A binder at this site had to satisfy two kinds of chemistry at once. The target, a DUF695 domain-containing protein from Pseudooceanicola, presented aromatic rings among acidic, basic and amide side chains. Covering a ring sheds water favorably, but covering a charge without supplying a partner is costly.

The target sequence: MLGFIFGRKAPFAPPEDWQDLQVPGPSGLRLTVNRALETWDKRFDFGVLLRIRLARPNGPDPGPFQTRLLALGAPEGRALLAAVLAETDGWVFYCYSVSLHEAQTLQEALTGEFPGPAVAISVERDNFWQVYRELLTS

The starting design, a 75-residue minibinder: MSRERAVEFALRLLERLPGFIARARRQGDRRSERRLRRLRRRLARALAEGASEEELFDIDDEAAPVARRVVARRR

Here is the predicted structure of the unmutated complex.
Amino acid sequence: MLGFIFGRKAPFAPPEDWQDLQVPGPSGLRLTVNRALETWDKRFDFGVLLRIRLARPNGPDPGPFQTRLLALGAPEGRALLAAVLAETDGWVFYCYSVSLHEAQTLQEALTGEFPGPAVAISVERDNFWQVYRELLTS
Amino acid sequence: MSRERAVEFALRLLERLPGFIARARRQGDRRSERRLRRLRRRLARALAEGASEEELFDIDDEAAPVARRVVARRR
């Protein structure tokens, strides 16, 4: 039933409502967040968080990096971009994946394409989206 | 992840579990309701006894697929 398996997959289209927030804490913090995910019940299918840190000045530019991140993450919901935090010293991309395996696959692809210490990736479980909630309440 | 951070995650899960339990009950999903009630008790006991980061995340990982099933259904 291989055709049935492929026929079950609809285009992955999470809801989007991107907002820019000015965080009142340390100067220079700007958060761009997809607020539609807050009430999206399917977000709990994505229980593994990747934090992807790009460091100034030696890291890649955030625009081209985001384009590659989204391309590498598109299949099967491998990475769902939830937020981008702009810090004084760089950027942090917050992505949720369906599994540790898919997150590690993405991590390996990104570190192969962007080698070096200026791109740092951590993978941790966040089954109940607690980190995302913390971003919204900071 | 530090143990302090694992405790924070566990406390937030403990706050959320009653909502998942209530939803499972409204759906008539007795199996999920019972499992979530057991996990809530286990989580509360683990927190009270100072359980390791690993045990707290094991409970979190056990709760996730049950909660996911419960939220996938309509009320």

Every structure and binding outcome here was predicted by computer, not measured. The binder met the target with its first and third helices. Each new design was made from the best so far, the baseline, and compared with it.

## Design 1

We begin in the binder's first helix, with Phe9→Ser/Arg16→Gln/Gln27→Asn. Phe9 lay against the target's Asp126 and Gln130. Arg16 hydrogen-bonded to the target's Gln130 and Phe128 backbone and rested on Phe128 and Arg133, while Gln27 had no lasting contact.

When assessed, this binder was predicted to underperform the baseline. Ser9 only grazed Gln130, Gln16 kept just the hydrogen bond to it, and Asn27 made no contact. Lost packing probably mattered, though no single substitution could be blamed.

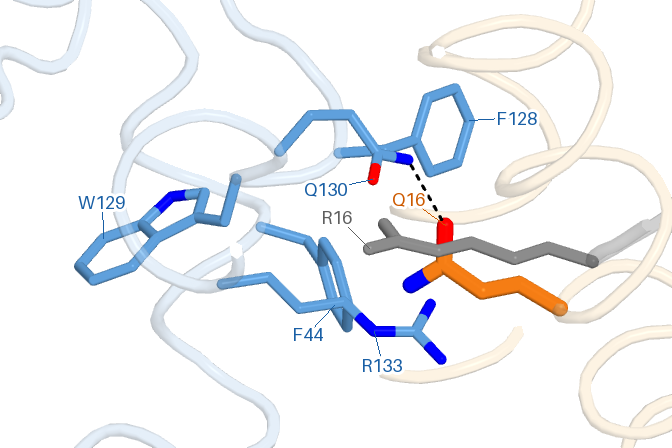
Arg16→Gln near the target's Phe128, Gln130 and Arg133, with the old side chain gray, the new one orange and target residues blue. Each close-up shows one of several predicted models, with close polar atoms joined by dashes; the text follows the consensus of the predictions, so the two can differ.

## Design 2

Next came Arg73→Gly, in the loop at the binder's end, where the arginine had no steady partner on the target.

The change was predicted to help binding, and it entered the baseline. Glycine made no contact either, and the binder's Arg16 stopped packing against the target's Arg133. The contacts did not explain the gain.

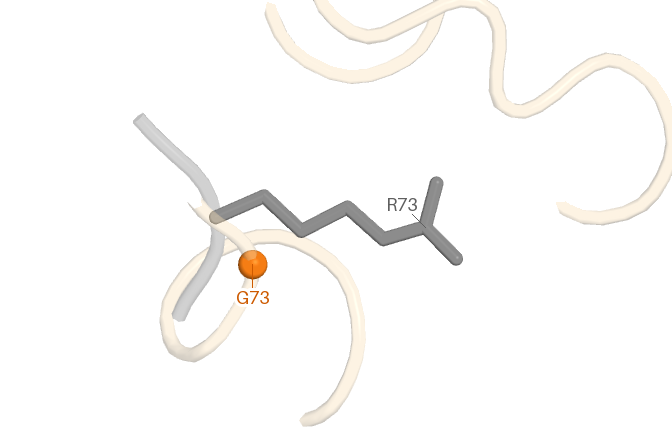
Arg73→Gly, with no target residue near enough to be drawn.

## Design 3

Arg5→Ser/Phe9→His altered two neighbors in the first helix. Arg5 formed a salt bridge with the target's Glu134, close to the like-charged Arg51, and Phe9 covered the target's Asp126 and Gln130.

Modelling placed this design far below the baseline. Ser5 lost touch with the target, while His9 packed against Asp126 and hydrogen-bonded to it. The binder's Arg68 gained a salt bridge with the target's Asp45. These new polar contacts apparently could not replace Arg5's charge pair and the packing on Gln130.

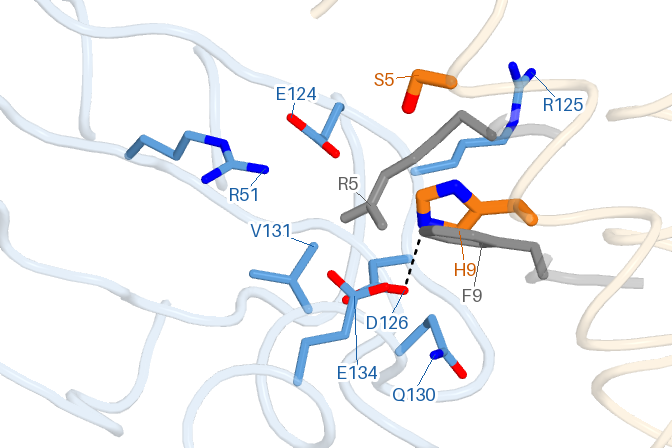
Phe9→His/Arg5→Ser beside the target's Arg51, Asp126, Gln130 and Glu134.

## Design 4

Now consider Arg12→Phe/Arg16→Gln/Phe57→Leu. Arg12 leaned on the target's Gln130, near its Arg133. Arg16 packed against the target's Phe128 and hydrogen-bonded to its backbone, near Arg43. In the third helix, Phe57 rested on the target's Arg125.

What this variant did to predicted binding was improve it, so all three substitutions were carried forward. Phe12 spread across Phe128, Gln130 and Arg133, and the binder's Phe9 gained a backbone hydrogen bond to Gln130. Gln16 only brushed the target's Phe44 and Phe128, and Leu57 had no steady contact.

Removing two positive charges near target arginines plausibly eased repulsion, and an aromatic ring can pack well against both phenylalanine and arginine. But Arg16→Gln had also appeared in the unsuccessful first design, so the credit belonged to the combination.

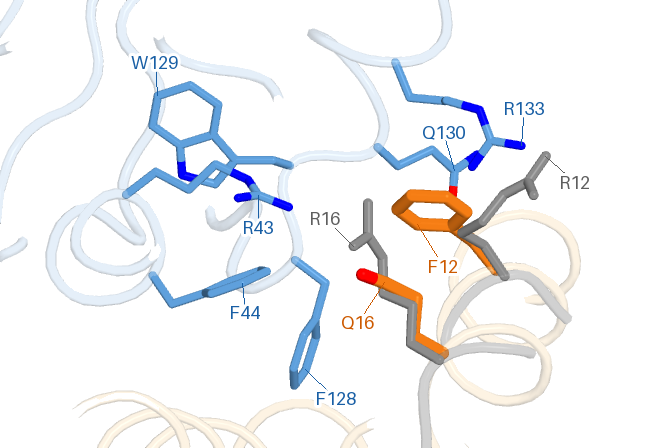
Arg12→Phe/Arg16→Gln against the target's Arg43, Phe128, Gln130 and Arg133.

## Design 5

Glu15→Gln/Asp60→Thr/Ala64→Gln involved both contacting helices. Glu15 paired with the target's Arg133. Asp60 hydrogen-bonded to the target's Asn127 and touched Phe128, and Ala64 sat against both.

On assessment, the computed binding fell far short of the baseline's, and no reliable arrangement of the complex emerged. Neutralizing Glu15, shortening the reach of position 60 or crowding the target loop with Gln64 could each have contributed.

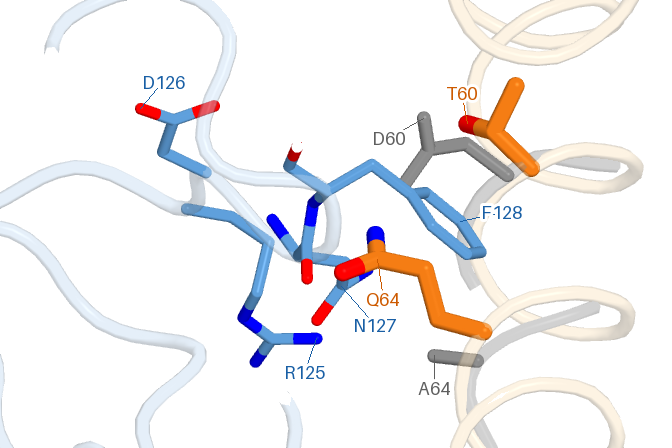
Ala64→Gln/Asp60→Thr laid onto the baseline's pose, beside the target's Asn127 and Phe128.

## Design 6

Asp61→Tyr was a single substitution in the third helix. The aspartate made a salt bridge with the target's Arg125 and a hydrogen bond with its Asn127.

The change was predicted to hurt binding badly. The binder shifted, Tyr61 landed on the target's His101, and the binder's Arg5 lost its bridge to the target's Glu134. A compact carboxylate serving two partners had probably helped fix the binder's position, which a bulky neutral ring could not do.

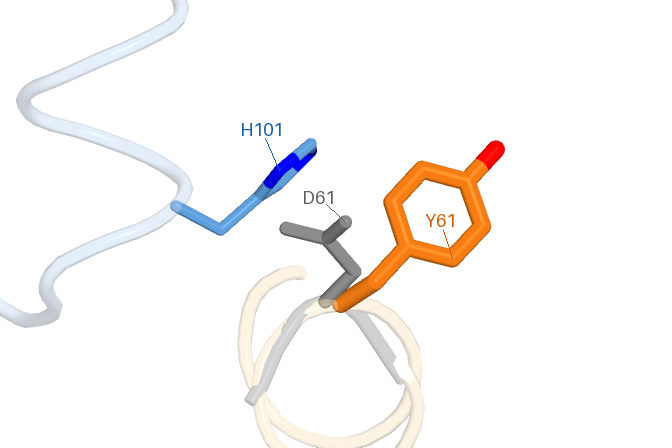
Asp61→Tyr near the target's His101, with the old binder laid onto the new pose.

## Design 7

Arg23→Met, in the first helix, replaced an arginine that formed a salt bridge with the target's Asp41.

The prediction put it far below the baseline, with no trustworthy placement on the target. Methionine is long and flexible but uncharged, so the likely cost was leaving Asp41 without this partner.

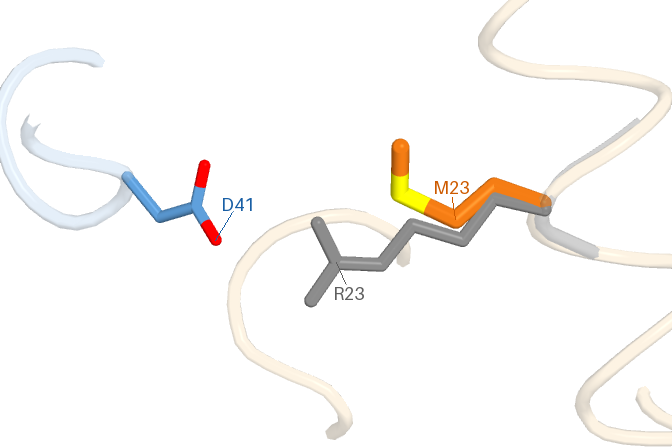
Arg23→Met laid onto the baseline's pose, opposite the target's Asp41.

## Design 8

Then came Phe9→Leu/Asp58→Glu. Phe9 packed against the target's Asp126 and Gln130, with a backbone hydrogen bond to the latter. Asp58, in the third helix, had no regular contact.

The effect on modelled binding was an improvement, and both substitutions joined the baseline. Leu9 packed on Gln130 alone, and Glu58 remained unengaged. The binder's Arg5 traded the target's Glu134 for a salt bridge with Glu124 and a hydrogen bond to Gln130. Perhaps the smaller leucine kept useful nonpolar contact while letting Arg5 settle differently, although it was never tested alone.

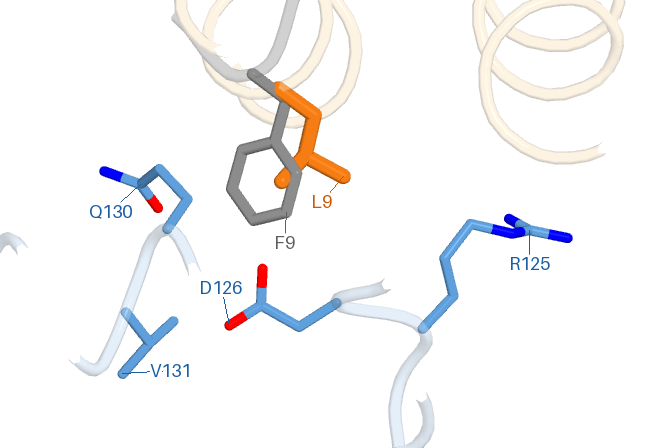
Phe9→Leu beside the target's Asp126 and Gln130.

## Design 9

Glu8→Arg/Leu9→Glu changed adjacent positions in the first helix. Glu8 had no steady contact, and Leu9 rested on the target's Gln130.

Once assessed, this binder was expected to underperform the baseline. Arg8 formed a salt bridge with the target's Glu134. Glu9 still touched Gln130, but brought a negative charge close to the target's Asp126. That repulsion may have outweighed the new bridge.

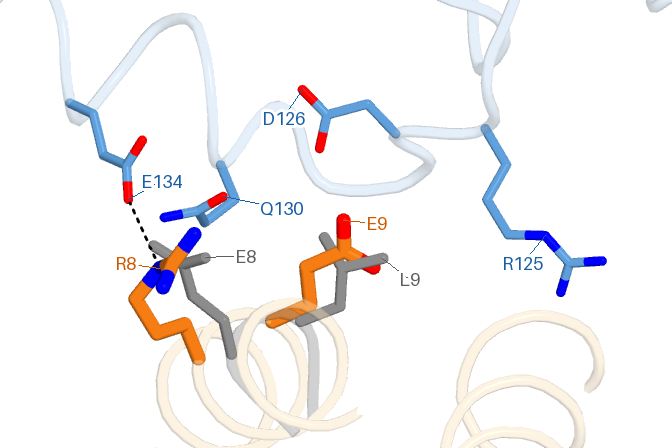
Leu9→Glu/Glu8→Arg facing the target's Asp126, Gln130 and Glu134.

## Design 10

Val71→Ser lay at the end of the third helix, where valine touched the target's Asp41 and Phe44.

The change was roughly neutral for predicted binding, and the baseline kept valine. Ser71 still met Asp41 but no longer Phe44, suggesting that this bit of nonpolar packing contributed little.

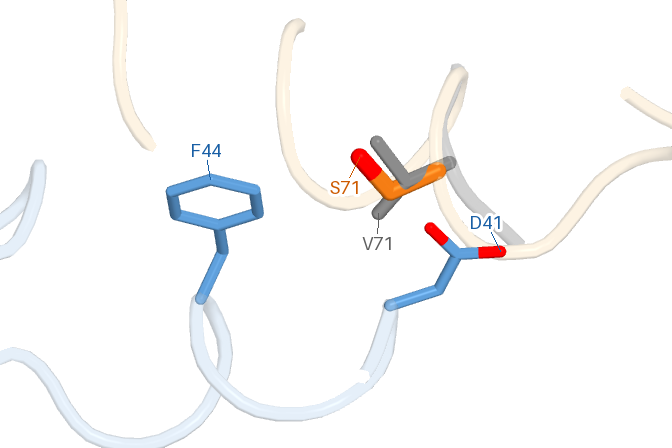
Val71→Ser next to the target's Asp41 and Phe44.

## Design 11

Arg5→Asn/Arg23→Lys replaced two arginines of the first helix. Arg5 engaged the target's Glu124 and Gln130, near Arg51, and Arg23 bridged to the target's Asp41.

Modelling ranked the pair far below the baseline. Neither new side chain held a contact. Notice that lysine kept the charge yet lost the bridge, which suggests that arginine's reach and forked hydrogen-bonding group mattered. The simultaneous loss at position 5 prevented a clean attribution.

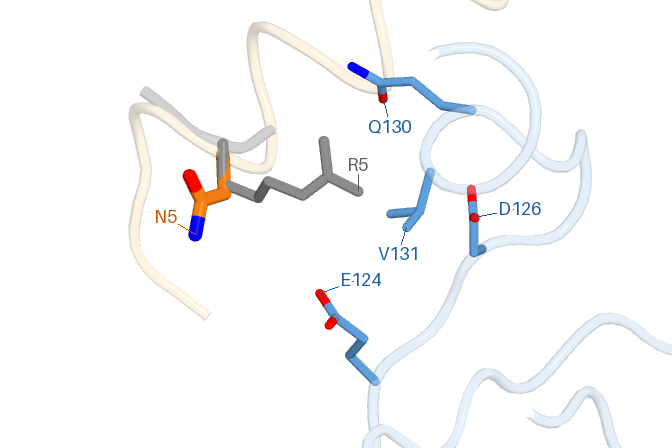
Arg5→Asn near the target's Glu124 and Gln130.

## Design 12

In Arg5→Gln/Arg68→Met, the first arginine again was the partner of the target's Glu124 and Gln130. The second, in the third helix, lay across the target's Phe44 and Asp45.

What this did to predicted binding was reduce it sharply, leaving no dependable model of the complex. Both substitutions removed positive charge beside a target acid, a plausible cause. Every design lacking Arg5 had fared very poorly, though each carried a second substitution.

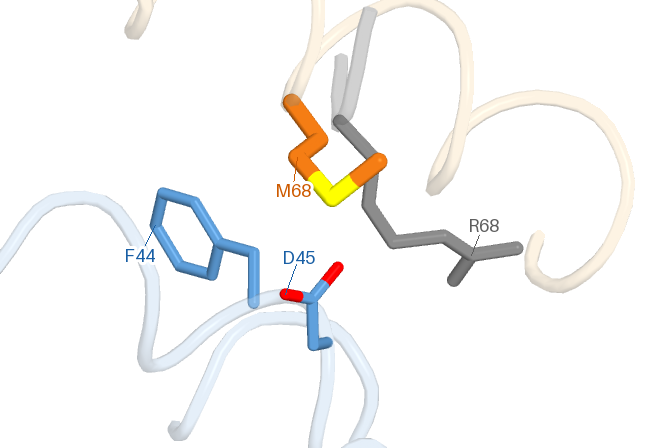
Arg68→Met beside the target's Phe44 and Asp45.

## Design 13

Ala67→Val/Arg75→Lys paired a third-helix position with the binder's last residue. Ala67 touched the target's Phe128. Arg75 bridged to the target's Asp41 and hydrogen-bonded to its Thr39 backbone.

This binder was predicted to perform much like the baseline, and it was not adopted. Val67 reached both Phe44 and Phe128, but the binder's Phe20 lost contact with Phe128, and Lys75 merely skimmed Asp41. The gains and losses may have cancelled, or each may have been small.

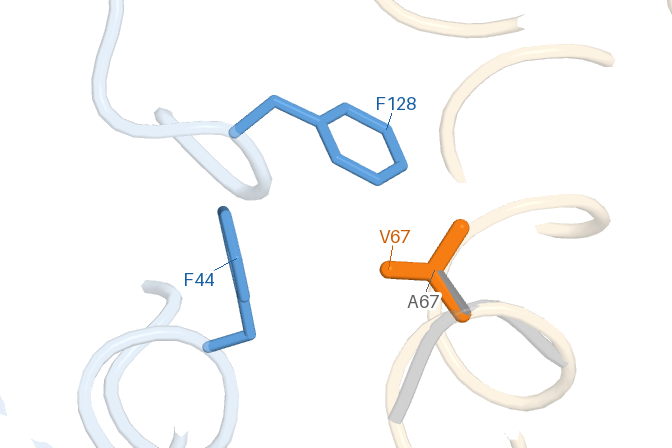
Ala67→Val against the target's Phe44 and Phe128.

## Design 14

Leu57→Met/Asp60→Gly/Val71→Ala ran along the third helix. Leu57 by now packed on the target's Arg125. Asp60 contacted the target's Asn127 and Phe128, and Val71 its Asp41 and Phe44.

The change was computed to hurt binding severely, and the binder found no convincing placement. Since position 71 had tolerated serine, suspicion fell more on Gly60, which removed the hydrogen bond to Asn127 and could have weakened the helix. Met57 could not be cleared, however.

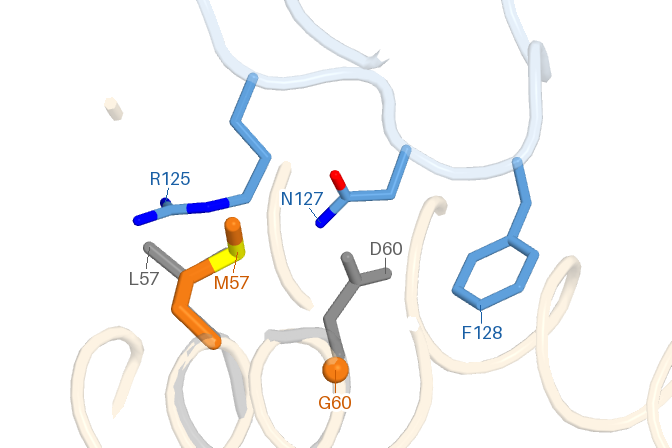
Asp60→Gly/Leu57→Met laid onto the baseline's pose, near the target's Arg125, Asn127 and Phe128.

## Design 15

Take Glu8→Leu/Phe12→Trp/Val71→Lys. Glu8 had no steady partner, Phe12 fitted against the target's Phe128, Gln130 and Arg133, and Val71 met its Asp41 and Phe44.

The prediction placed this design far below the baseline, without a credible bound arrangement. Tryptophan may have been too large for the space phenylalanine filled, but the other substitutions could also have been responsible.

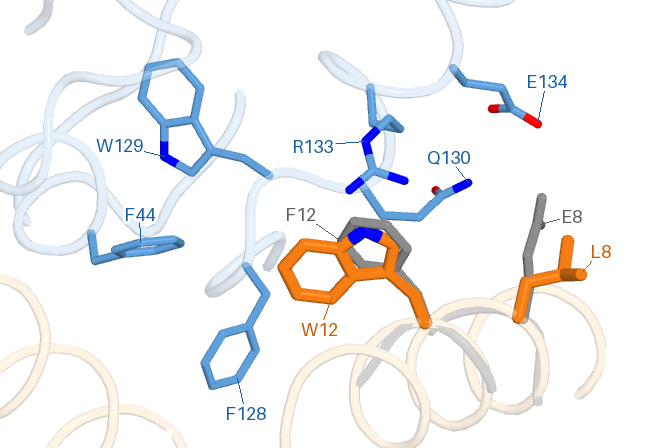
Phe12→Trp/Glu8→Leu laid onto the baseline's pose, by the target's Phe128, Gln130, Arg133 and Glu134.

## Design 16

Glu8→Pro/Glu15→Gly replaced two acids in the first helix. Glu8 was unpaired, whereas Glu15 formed a salt bridge with the target's Arg133.

The variant reduced predicted binding relative to the baseline. Pro8 hardly reached the target's Gln130 and Gly15 touched nothing, although the binder's Arg68 gained a hydrogen bond to the target's Phe44 backbone. The missing bridge was a likely cost, and both proline and glycine tend to destabilize helices.

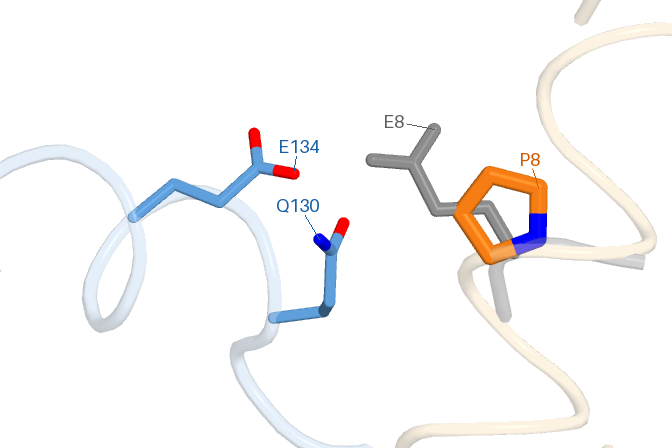
Glu8→Pro near the target's Gln130 and Glu134.

## What the target favored

The best overall was design 8, carrying Phe9→Leu/Arg12→Phe/Arg16→Gln/Phe57→Leu/Asp58→Glu/Arg73→Gly. Its predicted binding was far better than the starting design's, and its interface was modelled with confidence.

The final sequence: MSRERAVELALFLLEQLPGFIARARRQGDRRSERRLRRLRRRLARALAEGASEEELLEIDDEAAPVARRVVAGRR

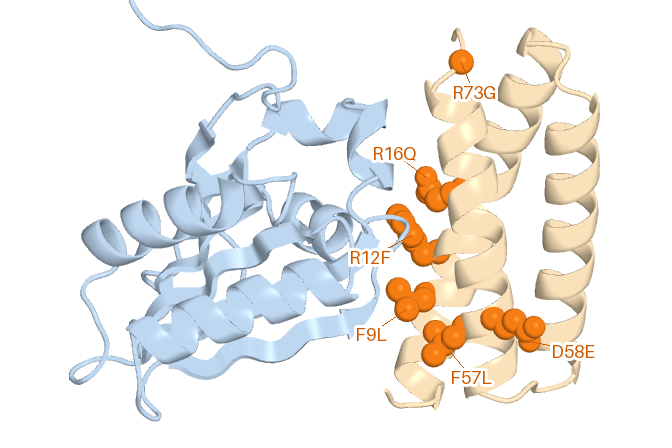
The final complex, with the target pale blue, the binder pale orange and side chains that differ from the start as orange spheres.

The predictions favored a nonpolar cover for the target's Phe128, built from the binder's Phe12, Leu13, Phe20, Ala63, Ala64 and Ala67, with Phe20 also reaching the target's Phe44. They favored a medium-sized nonpolar residue at binder position 9, against the target's Gln130. Positions 67 and 71 allowed some latitude.

Around that center, they favored matched polar partners. The clearest cases, each tested alone, were the binder's Arg23 opposite the target's Asp41, and its Asp61 opposite Arg125 and Asn127. Combined substitutions also supported the binder's Arg5 for the target's Glu124, Glu15 for Arg133, Asp60 for Asn127 and, more tentatively, Arg68 beside Asp45.

What the predictions suggested avoiding was stripping those charges, assuming lysine could stand in for Arg23, or placing like charges near the target's Asp126 and Arg133. Extra bulk at binder positions 12, 61 and 64, and proline or glycine within the contacting helices, also appeared only in designs predicted to bind less well.